# Redesigning a 73-residue minibinder against a bacterial ester cyclase

The target is an ester cyclase from Bacteria, and the sequence used may be only one domain of it.

Target sequence: MTERNKRLVREFIDAANGKDWERCGAMLAPGFVRHSSTHGQADIDTRERLLKYLRAESETFPDGRETINFLVAEEDKVVVHSRCQGTQQGPMGSLPPSGRILSADLISIYRLADGRIAEVWTEWDSLTGLIQLGHLEPVGLWKPDDRG

Starting binder: SFFEEKLAEVLRLARKLRRAFRREGFNVEAYVYAYRFPGTDTYLFKIEDILRVRGFEGGPPIIVELFLEFSNN

The structures here were predicted by computer and the outcomes come from scoring their interfaces, so nothing below is a measurement.

The starting design leaned on the target with its first helix and first strand. On helix 1, Phe3 and Leu7 packed against the target's Trp142, Leu11 and Ala14 sat on its Pro144, and Arg15 and Arg18 formed salt bridges with its Asp145 and Asp146. Strand 1 ran along target residues 135 to 144. Backbone hydrogen bonds tied Val32 to the target's Trp142, Ala34 to its Val139 and Gly140, and Arg36 to its Glu137. Between them, Tyr35 covered Leu127, Ile131, Leu136, Glu137 and Pro138 of the target. Phe67, on strand 3, added a contact with the target's Leu127.

Each design below was compared with the current lead, which at first was this starting sequence.

## Ala30 to Val, Tyr31 to Glu

Flag on Ala30 to Val with Tyr31 to Glu: possible affinity gain, by prediction, over the starting design. Both residues are on strand 1. Val30 stayed on the target's Pro144, as Ala30 had. Glu31 kept Tyr31's contacts with the target's Leu141 and Lys143 and added a salt bridge to Lys143. Arg15 also came to pack on Pro144. The new pairing of opposite charges probably helped, though the two substitutions were not separated. Both were carried forward as the current lead.

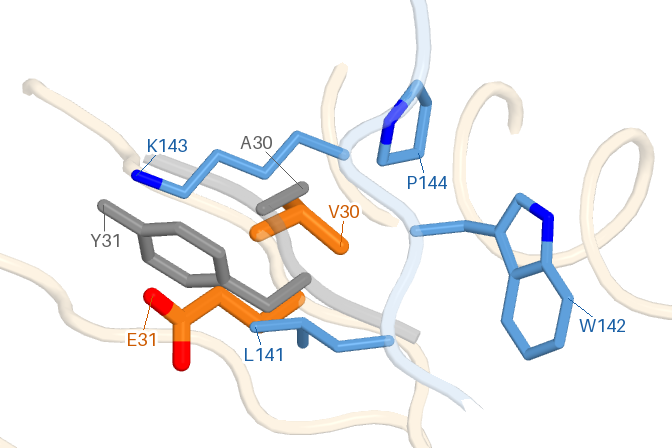
Close-up of Tyr31 to Glu and Ala30 to Val, with the old side chains gray, the new ones orange, and the target's Leu141, Trp142, Lys143 and Pro144 blue. Throughout, dashed lines are the polar contacts of just the one model drawn; the text counts only contacts that most of the models share.

## Leu7 to Glu, Arg15 to Glu, Tyr35 to Leu, Phe67 to Tyr

With Leu7 to Glu, Arg15 to Glu, Tyr35 to Leu and Phe67 to Tyr, this binder was predicted to bind the target much less strongly than the current lead. In the lead, Leu7 packed on the target's Trp142, Arg15 on Pro144, Tyr35 on its five-residue patch, and Phe67 on His39 and Leu127. The model gave no trustworthy placement for the edited binder, so its new contacts can't be read. An acidic Glu7 is likely a poor partner for Trp142, but four changes came together. The lead stood.

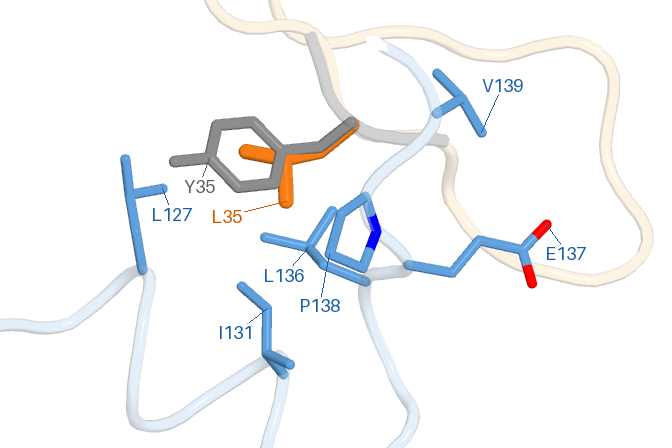
Close-up of Tyr35 to Leu with the target's Leu127, Ile131, Leu136, Glu137, Pro138 and Val139.

## Glu9 to Leu, Glu31 to Tyr, Phe37 to Trp, Asp49 to Leu

Variant Glu9 to Leu, Glu31 to Tyr, Phe37 to Trp and Asp49 to Leu, scored against the target: a predicted loss in affinity. Tyr31 still packed on the target's Leu141 and Lys143 but gave up the salt bridge. Trp37, on strand 1, added the target's Leu130 to the Leu136 contact Phe37 already had. Pro38 lost Leu136, while Leu44 and Phe67 both lost His39. Positions 9 and 49 had no steady target contact before or after. The contacts don't single out a cause, and the lead was kept.

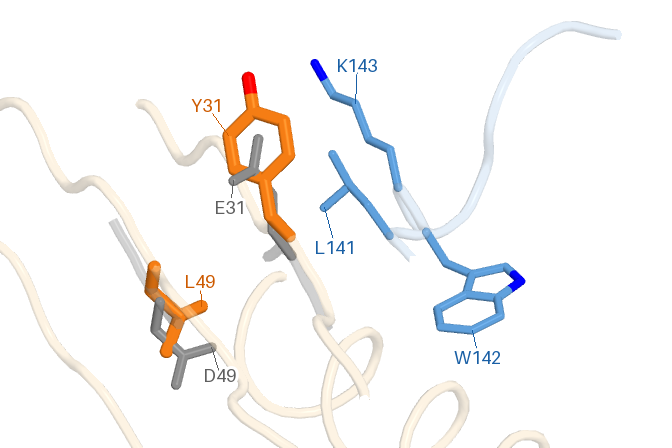
Close-up of Glu31 to Tyr and Asp49 to Leu with the target's Leu141, Trp142 and Lys143.

## Arg22 to Glu, Glu31 to Tyr

When Arg22 to Glu and Glu31 to Tyr were modeled, the complex with the target was predicted to be destabilized relative to the lead. Arg22, on helix 1, had held a salt bridge with the target's Asp146; Glu22 had no steady contact. Nearby, Arg18 lost its side-chain hydrogen bonds to the backbone of Pro144 and Asp145. Tyr31 again kept its packing without the salt bridge to Lys143. Putting an acid near the acidic Asp146 plausibly hurt, but the pair wasn't split. Neither substitution was kept.

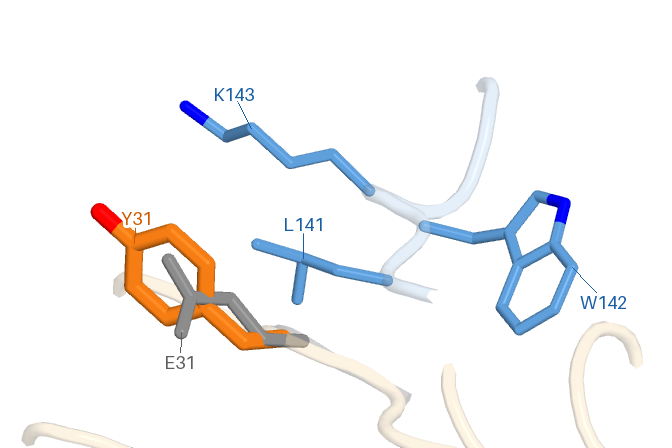
Close-up of Glu31 to Tyr with the target's Leu141, Trp142 and Lys143.

## Phe3 to Tyr, Val32 to Leu, Ala34 to Val, Arg36 to Asn

Checked Phe3 to Tyr, Val32 to Leu, Ala34 to Val and Arg36 to Asn in silico; the set looked like a binder downgrade. Phe3 had packed on the target's Val139 and Trp142, whereas Tyr3 only grazed Trp142. Leu32 gained packing on Trp142, and Val34 exchanged Trp142 for Val139. The strand's backbone hydrogen bonds all survived. Asn36, however, lost the salt bridge Arg36 had made with the target's Glu137. Losing that charge pair may be part of the cost. The lead was unchanged.

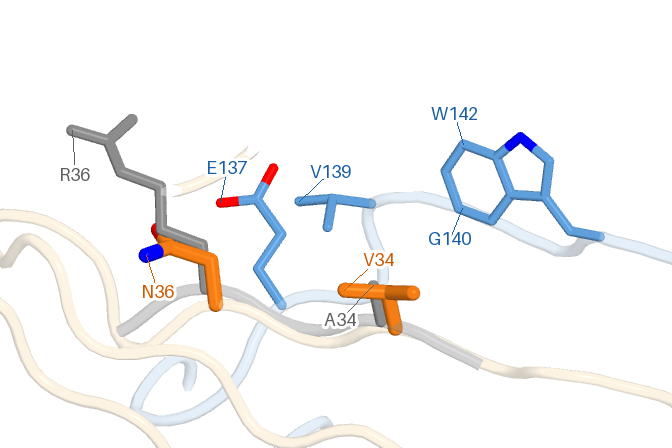
Close-up of Ala34 to Val and Arg36 to Asn with the target's Glu137, Val139, Gly140 and Trp142.

## Glu31 to Tyr, Phe37 to Trp, Pro38 to Lys, Asp41 to Glu

If Glu31 to Tyr, Phe37 to Trp, Pro38 to Lys and Asp41 to Glu were tested together, the design should come out ahead of the current lead. Tyr31 gave up the salt bridge to the target's Lys143 but kept its packing. Trp37 reached Leu130 and His135 as well as Leu136. Lys38, in the loop after strand 1, gained a backbone hydrogen bond with His135 and let go of Leu136. Tyr43 picked up Val139, Leu44 and Phe67 lost His39, and position 41 touched nothing steadily. The broader Trp surface may have helped, although the same change sat in an earlier losing set. All four were carried forward, so position 31 was Tyr again.

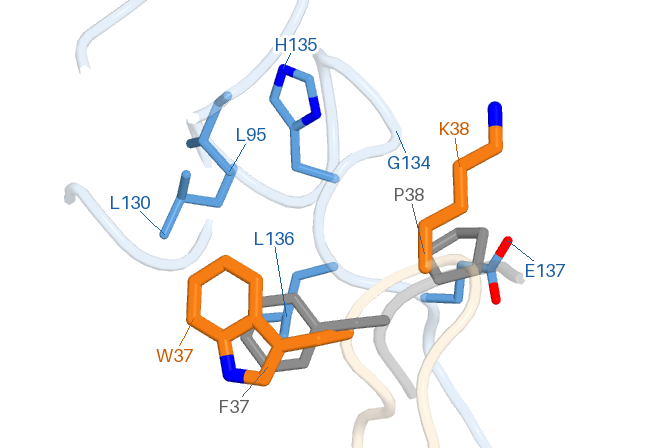
Close-up of Pro38 to Lys and Phe37 to Trp with the target's Leu95, Leu130, Gly134, His135, Leu136 and Glu137.

## Leu7 to Lys, Arg18 to His, Arg19 to Leu, Arg36 to Gly

Flag on Leu7 to Lys, Arg18 to His, Arg19 to Leu and Arg36 to Gly: possible affinity loss, and a large one by prediction. In the lead, Leu7 packed on the target's Trp142 and Arg19 on its Gly148. Arg18 bonded to the backbone of Pro144, Asp145 and Gly148 and paired with Asp146, and Arg36 paired with Glu137. The edited complex couldn't be placed reliably, so what replaced these contacts is unknown. A charged Lys7 is probably ill suited to the spot where Leu met Trp142. None of the four was kept.

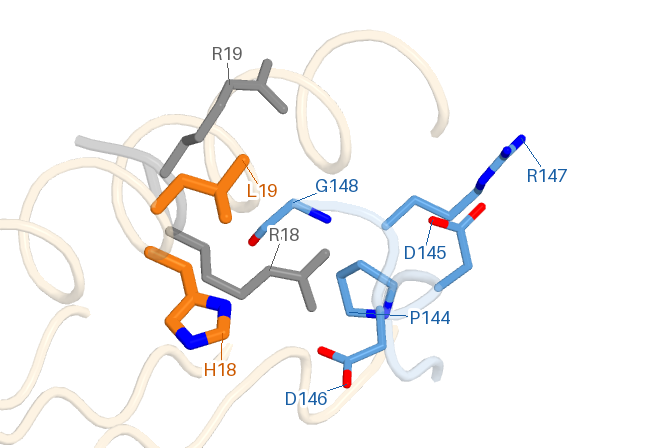
Close-up of Arg18 to His and Arg19 to Leu, laid onto the earlier design's pose, with the target's Pro144, Asp145, Asp146, Arg147 and Gly148.

## Leu7 to Ile, Tyr35 to Val

Edited by Leu7 to Ile and Tyr35 to Val, the binder was predicted to bind the target less strongly than the lead. Ile7 still packed on the target's Trp142. On strand 1, Val35 held on to Leu127, Ile131, Leu136 and Glu137 but lost Pro138, and Lys38 no longer packed on His135. Val is much smaller than Tyr and likely covers this patch less well. The lead stayed in place.

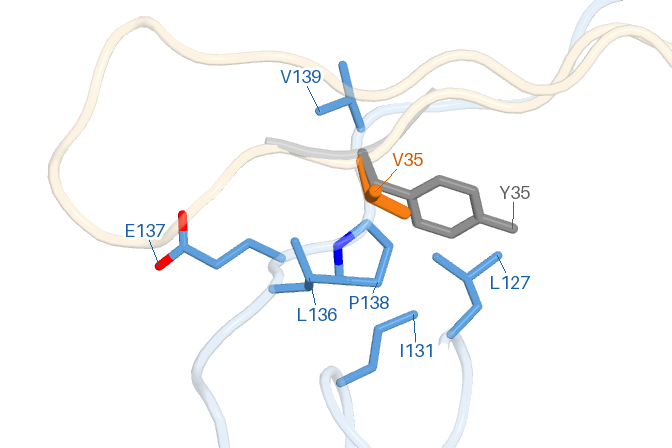
Close-up of Tyr35 to Val with the target's Leu127, Ile131, Leu136, Glu137, Pro138 and Val139.

## Tyr31 to Arg, Tyr33 to Leu

Variant Tyr31 to Arg and Tyr33 to Leu, scored against the target: about no change in predicted affinity. Tyr31 had packed on the target's Leu141 and Lys143; Arg31 kept only Leu141. Leu33 packed on Leu141 just as Tyr33 had, perhaps because one hydrophobic side chain can stand in for another there. With no gain to show, the pair was not carried forward.

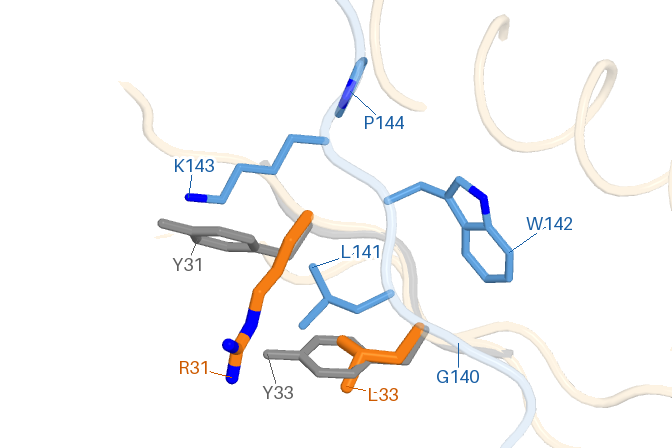
Close-up of Tyr31 to Arg and Tyr33 to Leu with the target's Gly140, Leu141, Trp142, Lys143 and Pro144.

## Phe3 to Ile, Leu11 to Trp, Arg19 to Ser, Trp37 to Leu

When Phe3 to Ile, Leu11 to Trp, Arg19 to Ser and Trp37 to Leu were modeled, the complex with the target was predicted to be strongly destabilized. Ile3 only brushed Val139 and lost Trp142. Trp11 left the target's Pro144 for Trp142, Lys143 and Arg147. Ser19 lost Gly148, and Leu37 kept Leu136 but not Leu130 or His135. Val32 gained Trp142, while Arg15 lost Pro144 and Arg18 lost its bonds to the backbone of Pro144 and Asp145. Smaller side chains at 3 and 37 probably left less contact surface. The lead held.

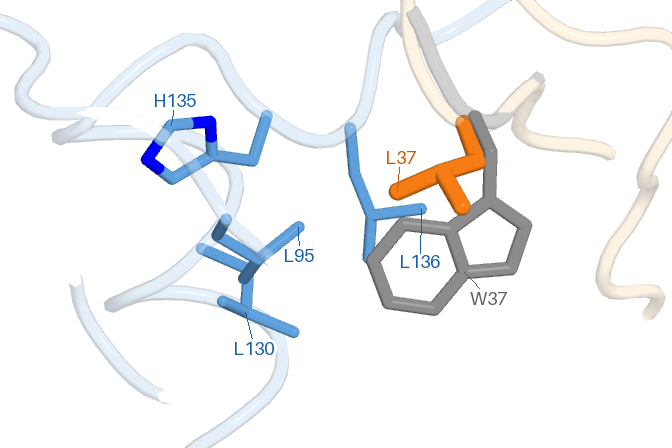
Close-up of Trp37 to Leu with the target's Leu95, Leu130, His135 and Leu136.

## Val30 to Ala, Trp37 to Tyr, Lys38 to Pro, Lys46 to Met

Checked Val30 to Ala, Trp37 to Tyr, Lys38 to Pro and Lys46 to Met in silico; the combination looked like a binder downgrade. Ala30 still packed on the target's Pro144. Tyr37 kept Leu136 but lost Leu130 and His135. Pro38 regained Leu136 at the price of the backbone hydrogen bond with His135. Met46 lost a faint touch on Leu127, Tyr43 lost Val139, and Arg36 added packing on Glu137. The smaller ring at 37 may have mattered, but the set was tested whole. Nothing was carried forward.

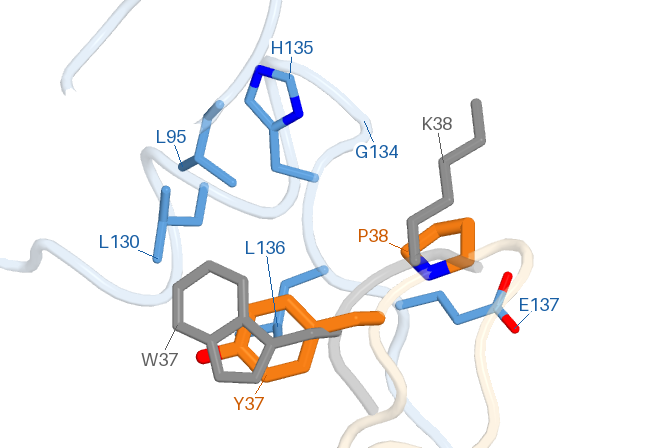
Close-up of Lys38 to Pro and Trp37 to Tyr with the target's Leu95, Leu130, Gly134, His135, Leu136 and Glu137.

## Phe3 to Met, Leu7 to Phe, Arg15 to Ile, Arg36 to Gln

If Phe3 to Met, Leu7 to Phe, Arg15 to Ile and Arg36 to Gln were tested, the design should come out far behind the current lead. Met3 kept the target's Val139 but lost Trp142, which Phe7 still covered. Ile15 lost Pro144. Gln36 kept the backbone hydrogen bond with Glu137 and packed on Val139, but the salt bridge was gone. Arg18 lost a bond to the backbone of Pro144, and Tyr43 lost Val139. Neutral Gln can't replace Arg's charge opposite Glu137, which is a likely contributor. The lead remained.

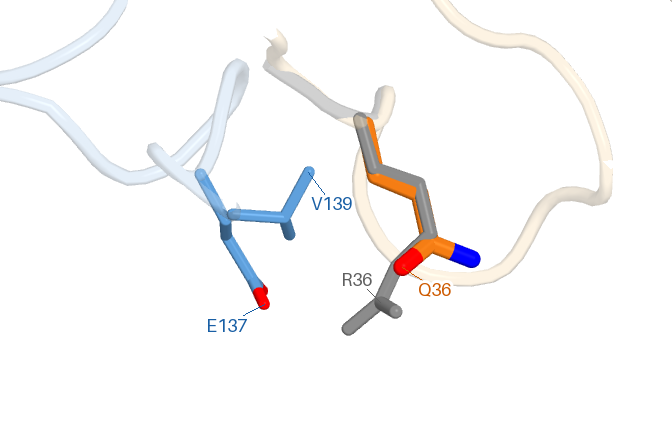
Close-up of Arg36 to Gln with the target's Glu137 and Val139.

## Arg18 to Tyr, Phe21 to Tyr, Phe26 to Tyr, Leu66 to Lys

Flag on Arg18 to Tyr, Phe21 to Tyr, Phe26 to Tyr and Leu66 to Lys: possible affinity gain over the lead, by prediction. The contacts don't explain it. Arg18 had bonded to the backbone of the target's Pro144, Asp145 and Gly148 and paired with Asp146, while Tyr18 merely skimmed Asp145. Positions 21, 26 and 66 had no steady target contact before or after. The one listed gain was Phe67 packing on His39. All four substitutions were carried forward into a new lead.

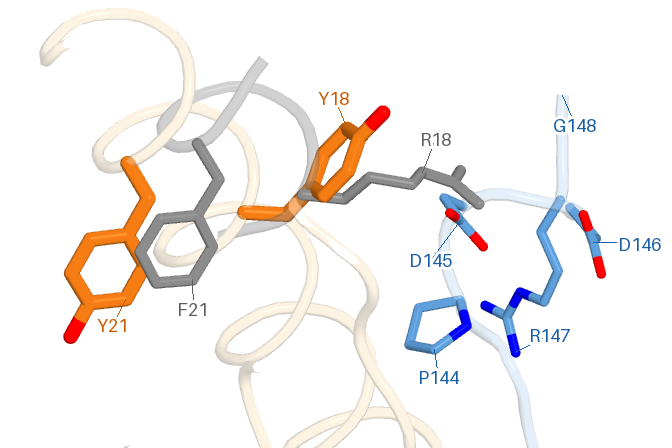
Close-up of Arg18 to Tyr and Phe21 to Tyr with the target's Pro144, Asp145, Asp146, Arg147 and Gly148.

## Leu11 to Met, Tyr35 to Met, Trp37 to Gln, Phe67 to Gln

Edited by Leu11 to Met, Tyr35 to Met, Trp37 to Gln and Phe67 to Gln, the binder was predicted to bind the target far less strongly. In the lead, Leu11 packed on the target's Pro144 and Tyr35 on its usual patch. Trp37 covered Leu95, Leu130, His135 and Leu136, and Phe67 covered His39 and Leu127. No dependable pose came back for the variant. Polar Gln is probably a weak substitute for aromatic rings facing so many Leu residues. The lead was retained.

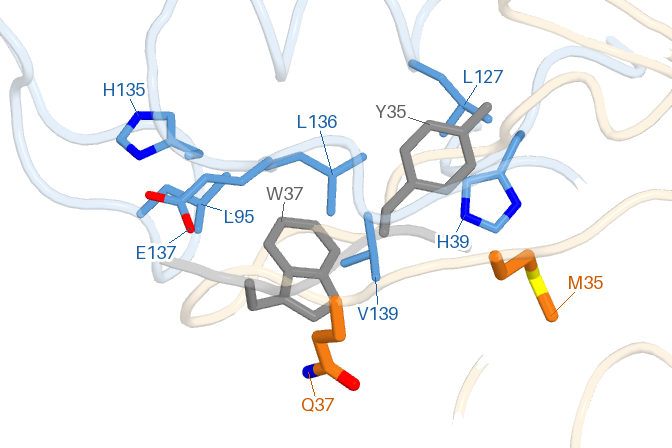
Close-up of Tyr35 to Met and Trp37 to Gln, laid onto the earlier design's pose, with the target's His39, Leu95, Leu127, His135, Leu136, Glu137 and Val139.

## Val28 to Tyr, Tyr33 to Asn, Trp37 to Ile, Leu44 to Asn

Variant Val28 to Tyr, Tyr33 to Asn, Trp37 to Ile and Leu44 to Asn, scored against the target: a large predicted loss in affinity. Asn33 only skimmed Gly140 and Leu141, where Tyr33 had packed on Leu141. Ile37 kept just Leu136. Leu44's light touches on His39, Leu127 and Leu136 shrank to Leu136 alone, and position 28 had no steady contact either way. Arg36 gained packing on Glu137 and Val139, and Lys46 on Leu127. Val32 lost Pro144, and Lys38 and Phe67 lost His135 and His39. Ile's smaller surface at 37 likely contributed. No change was kept.

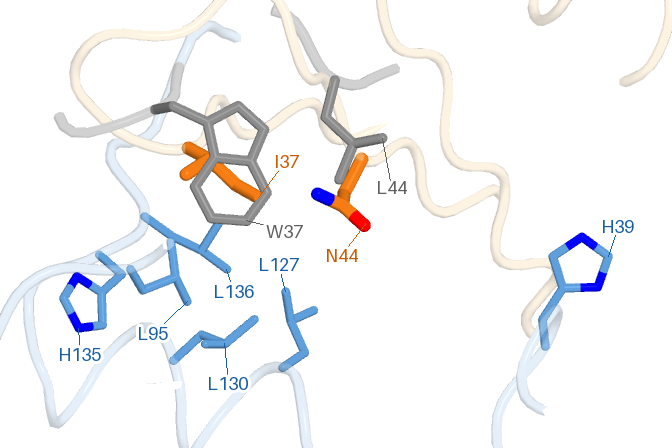
Close-up of Trp37 to Ile and Leu44 to Asn with the target's His39, Leu95, Leu127, Leu130, His135 and Leu136.

## Leu11 to Phe, Val30 to Ala

When Leu11 to Phe and Val30 to Ala were modeled, the complex with the target was predicted to be about unaffected. Phe11 kept the target's Pro144 and added Trp142, Ala30 still packed on Pro144, and Leu44 gained His39. Both positions stayed hydrophobic, which may be why little changed. The lead kept Leu11 and Val30.

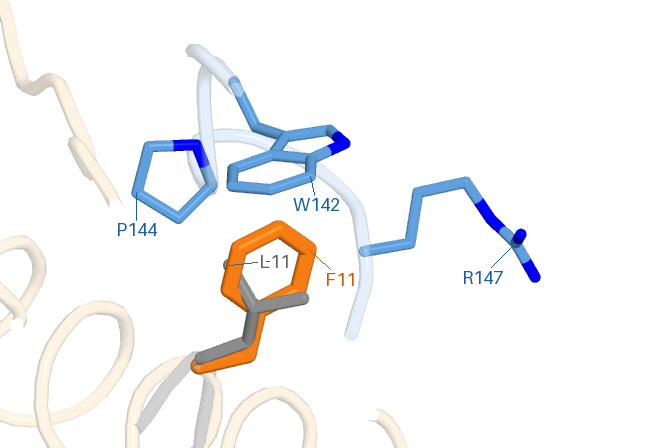
Close-up of Leu11 to Phe with the target's Trp142, Pro144 and Arg147.

## Val28 to Asp, Tyr31 to Phe, Ala34 to Met, Arg36 to Ser

Checked Val28 to Asp, Tyr31 to Phe, Ala34 to Met and Arg36 to Ser in silico; the set looked like a severe binder downgrade. In the lead, Tyr31 packed on the target's Leu141 and Lys143, Ala34 on Trp142, and Arg36 paired with Glu137; Val28 had no steady contact. The variant's position on the target was too uncertain to interpret. Ser36 has no charge to offer Glu137, a plausible part of the loss. The lead was untouched.

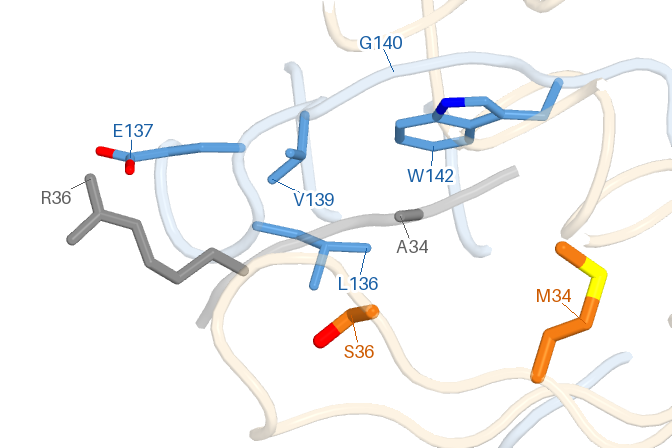
Close-up of Ala34 to Met and Arg36 to Ser, laid onto the earlier design's pose, with the target's Leu136, Glu137, Val139, Gly140 and Trp142.

## Tyr18 to Phe, Tyr35 to Arg, Leu44 to Ile, Lys46 to Pro

If Tyr18 to Phe, Tyr35 to Arg, Leu44 to Ile and Lys46 to Pro were tested, the design should come out far behind the current lead. Tyr35 had its five-residue patch to lose, whereas Tyr18 and Leu44 made only light contacts and Lys46 none that was steady. The model couldn't settle on a binding pose for the variant. A charged Arg35 probably fits poorly against Leu127, Ile131 and Leu136. The lead stood.

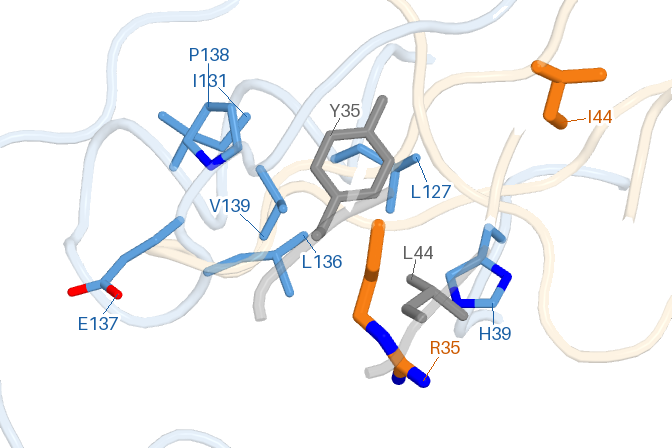
Close-up of Tyr35 to Arg and Leu44 to Ile, laid onto the earlier design's pose, with the target's His39, Leu127, Ile131, Leu136, Glu137, Pro138 and Val139.

## The final design

The overall best was the design that introduced Tyr18, Tyr21, Tyr26 and Lys66, on top of the earlier Val30, Trp37, Lys38 and Glu41. Position 31 ended as Tyr, as it began. Its predicted affinity is far better than the starting design's, and its modeled interface is confident.

Final sequence: SFFEEKLAEVLRLARKLYRAYRREGYNVEVYVYAYRWKGTETYLFKIEDILRVRGFEGGPPIIVEKFLEFSNN

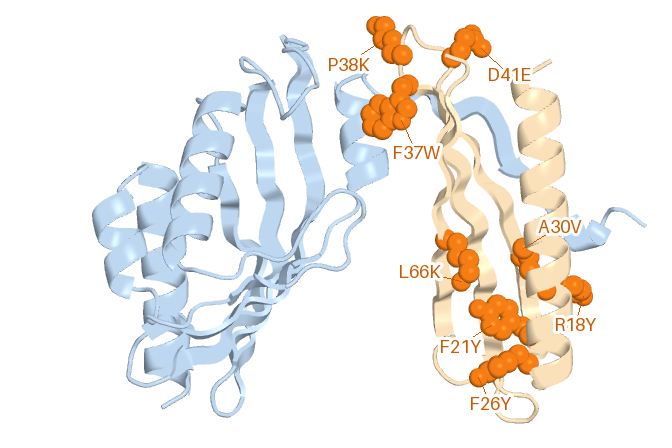
The whole final complex, with the target pale blue, the binder pale orange, and the side chains that differ from the start shown as orange spheres.

## What this target wants from a binder

The predictions favor a strand lying along target residues 135 to 144, with a hydrophobic helix face over Trp142 and Pro144. Most substitutions were tested in groups, so these lessons are leanings rather than proofs.

Position 35 favors Tyr: Leu, Val, Met and Arg all appeared in losing designs. Position 37 favors a broad aromatic. Trp is in the best design, though it also sat in one losing set, and Leu, Tyr, Ile and Gln all came with losses. Position 36 favors Arg opposite the target's Glu137; Asn, Gly, Gln and Ser all accompanied losses. Small Ala34 is the safe choice beside Trp142, since Val and Met fell in losing sets.

On the helix, the predictions favor Phe3 and a hydrophobic residue at 7, where Glu and Lys came with large losses. Ile7 and Phe7 kept the Trp142 contact, yet their designs still lost. Position 11 accepted Leu or Phe, and position 30 Val or Ala, against Pro144. Leu could stand in for Tyr at 33, but Asn came with a large loss. Phe67 is worth keeping, as Tyr and Gln both appeared in losing sets.

Position 31 is unsettled: Tyr, Glu and Arg all appeared in designs that held level or gained. Arg18 proved dispensable in the company of three other changes, for reasons the contacts don't show. What the predictions advise against is charge or polarity facing the target's Leu-rich patch or Trp142, shrinking the side chains at 35 and 37, and an acid near Asp146.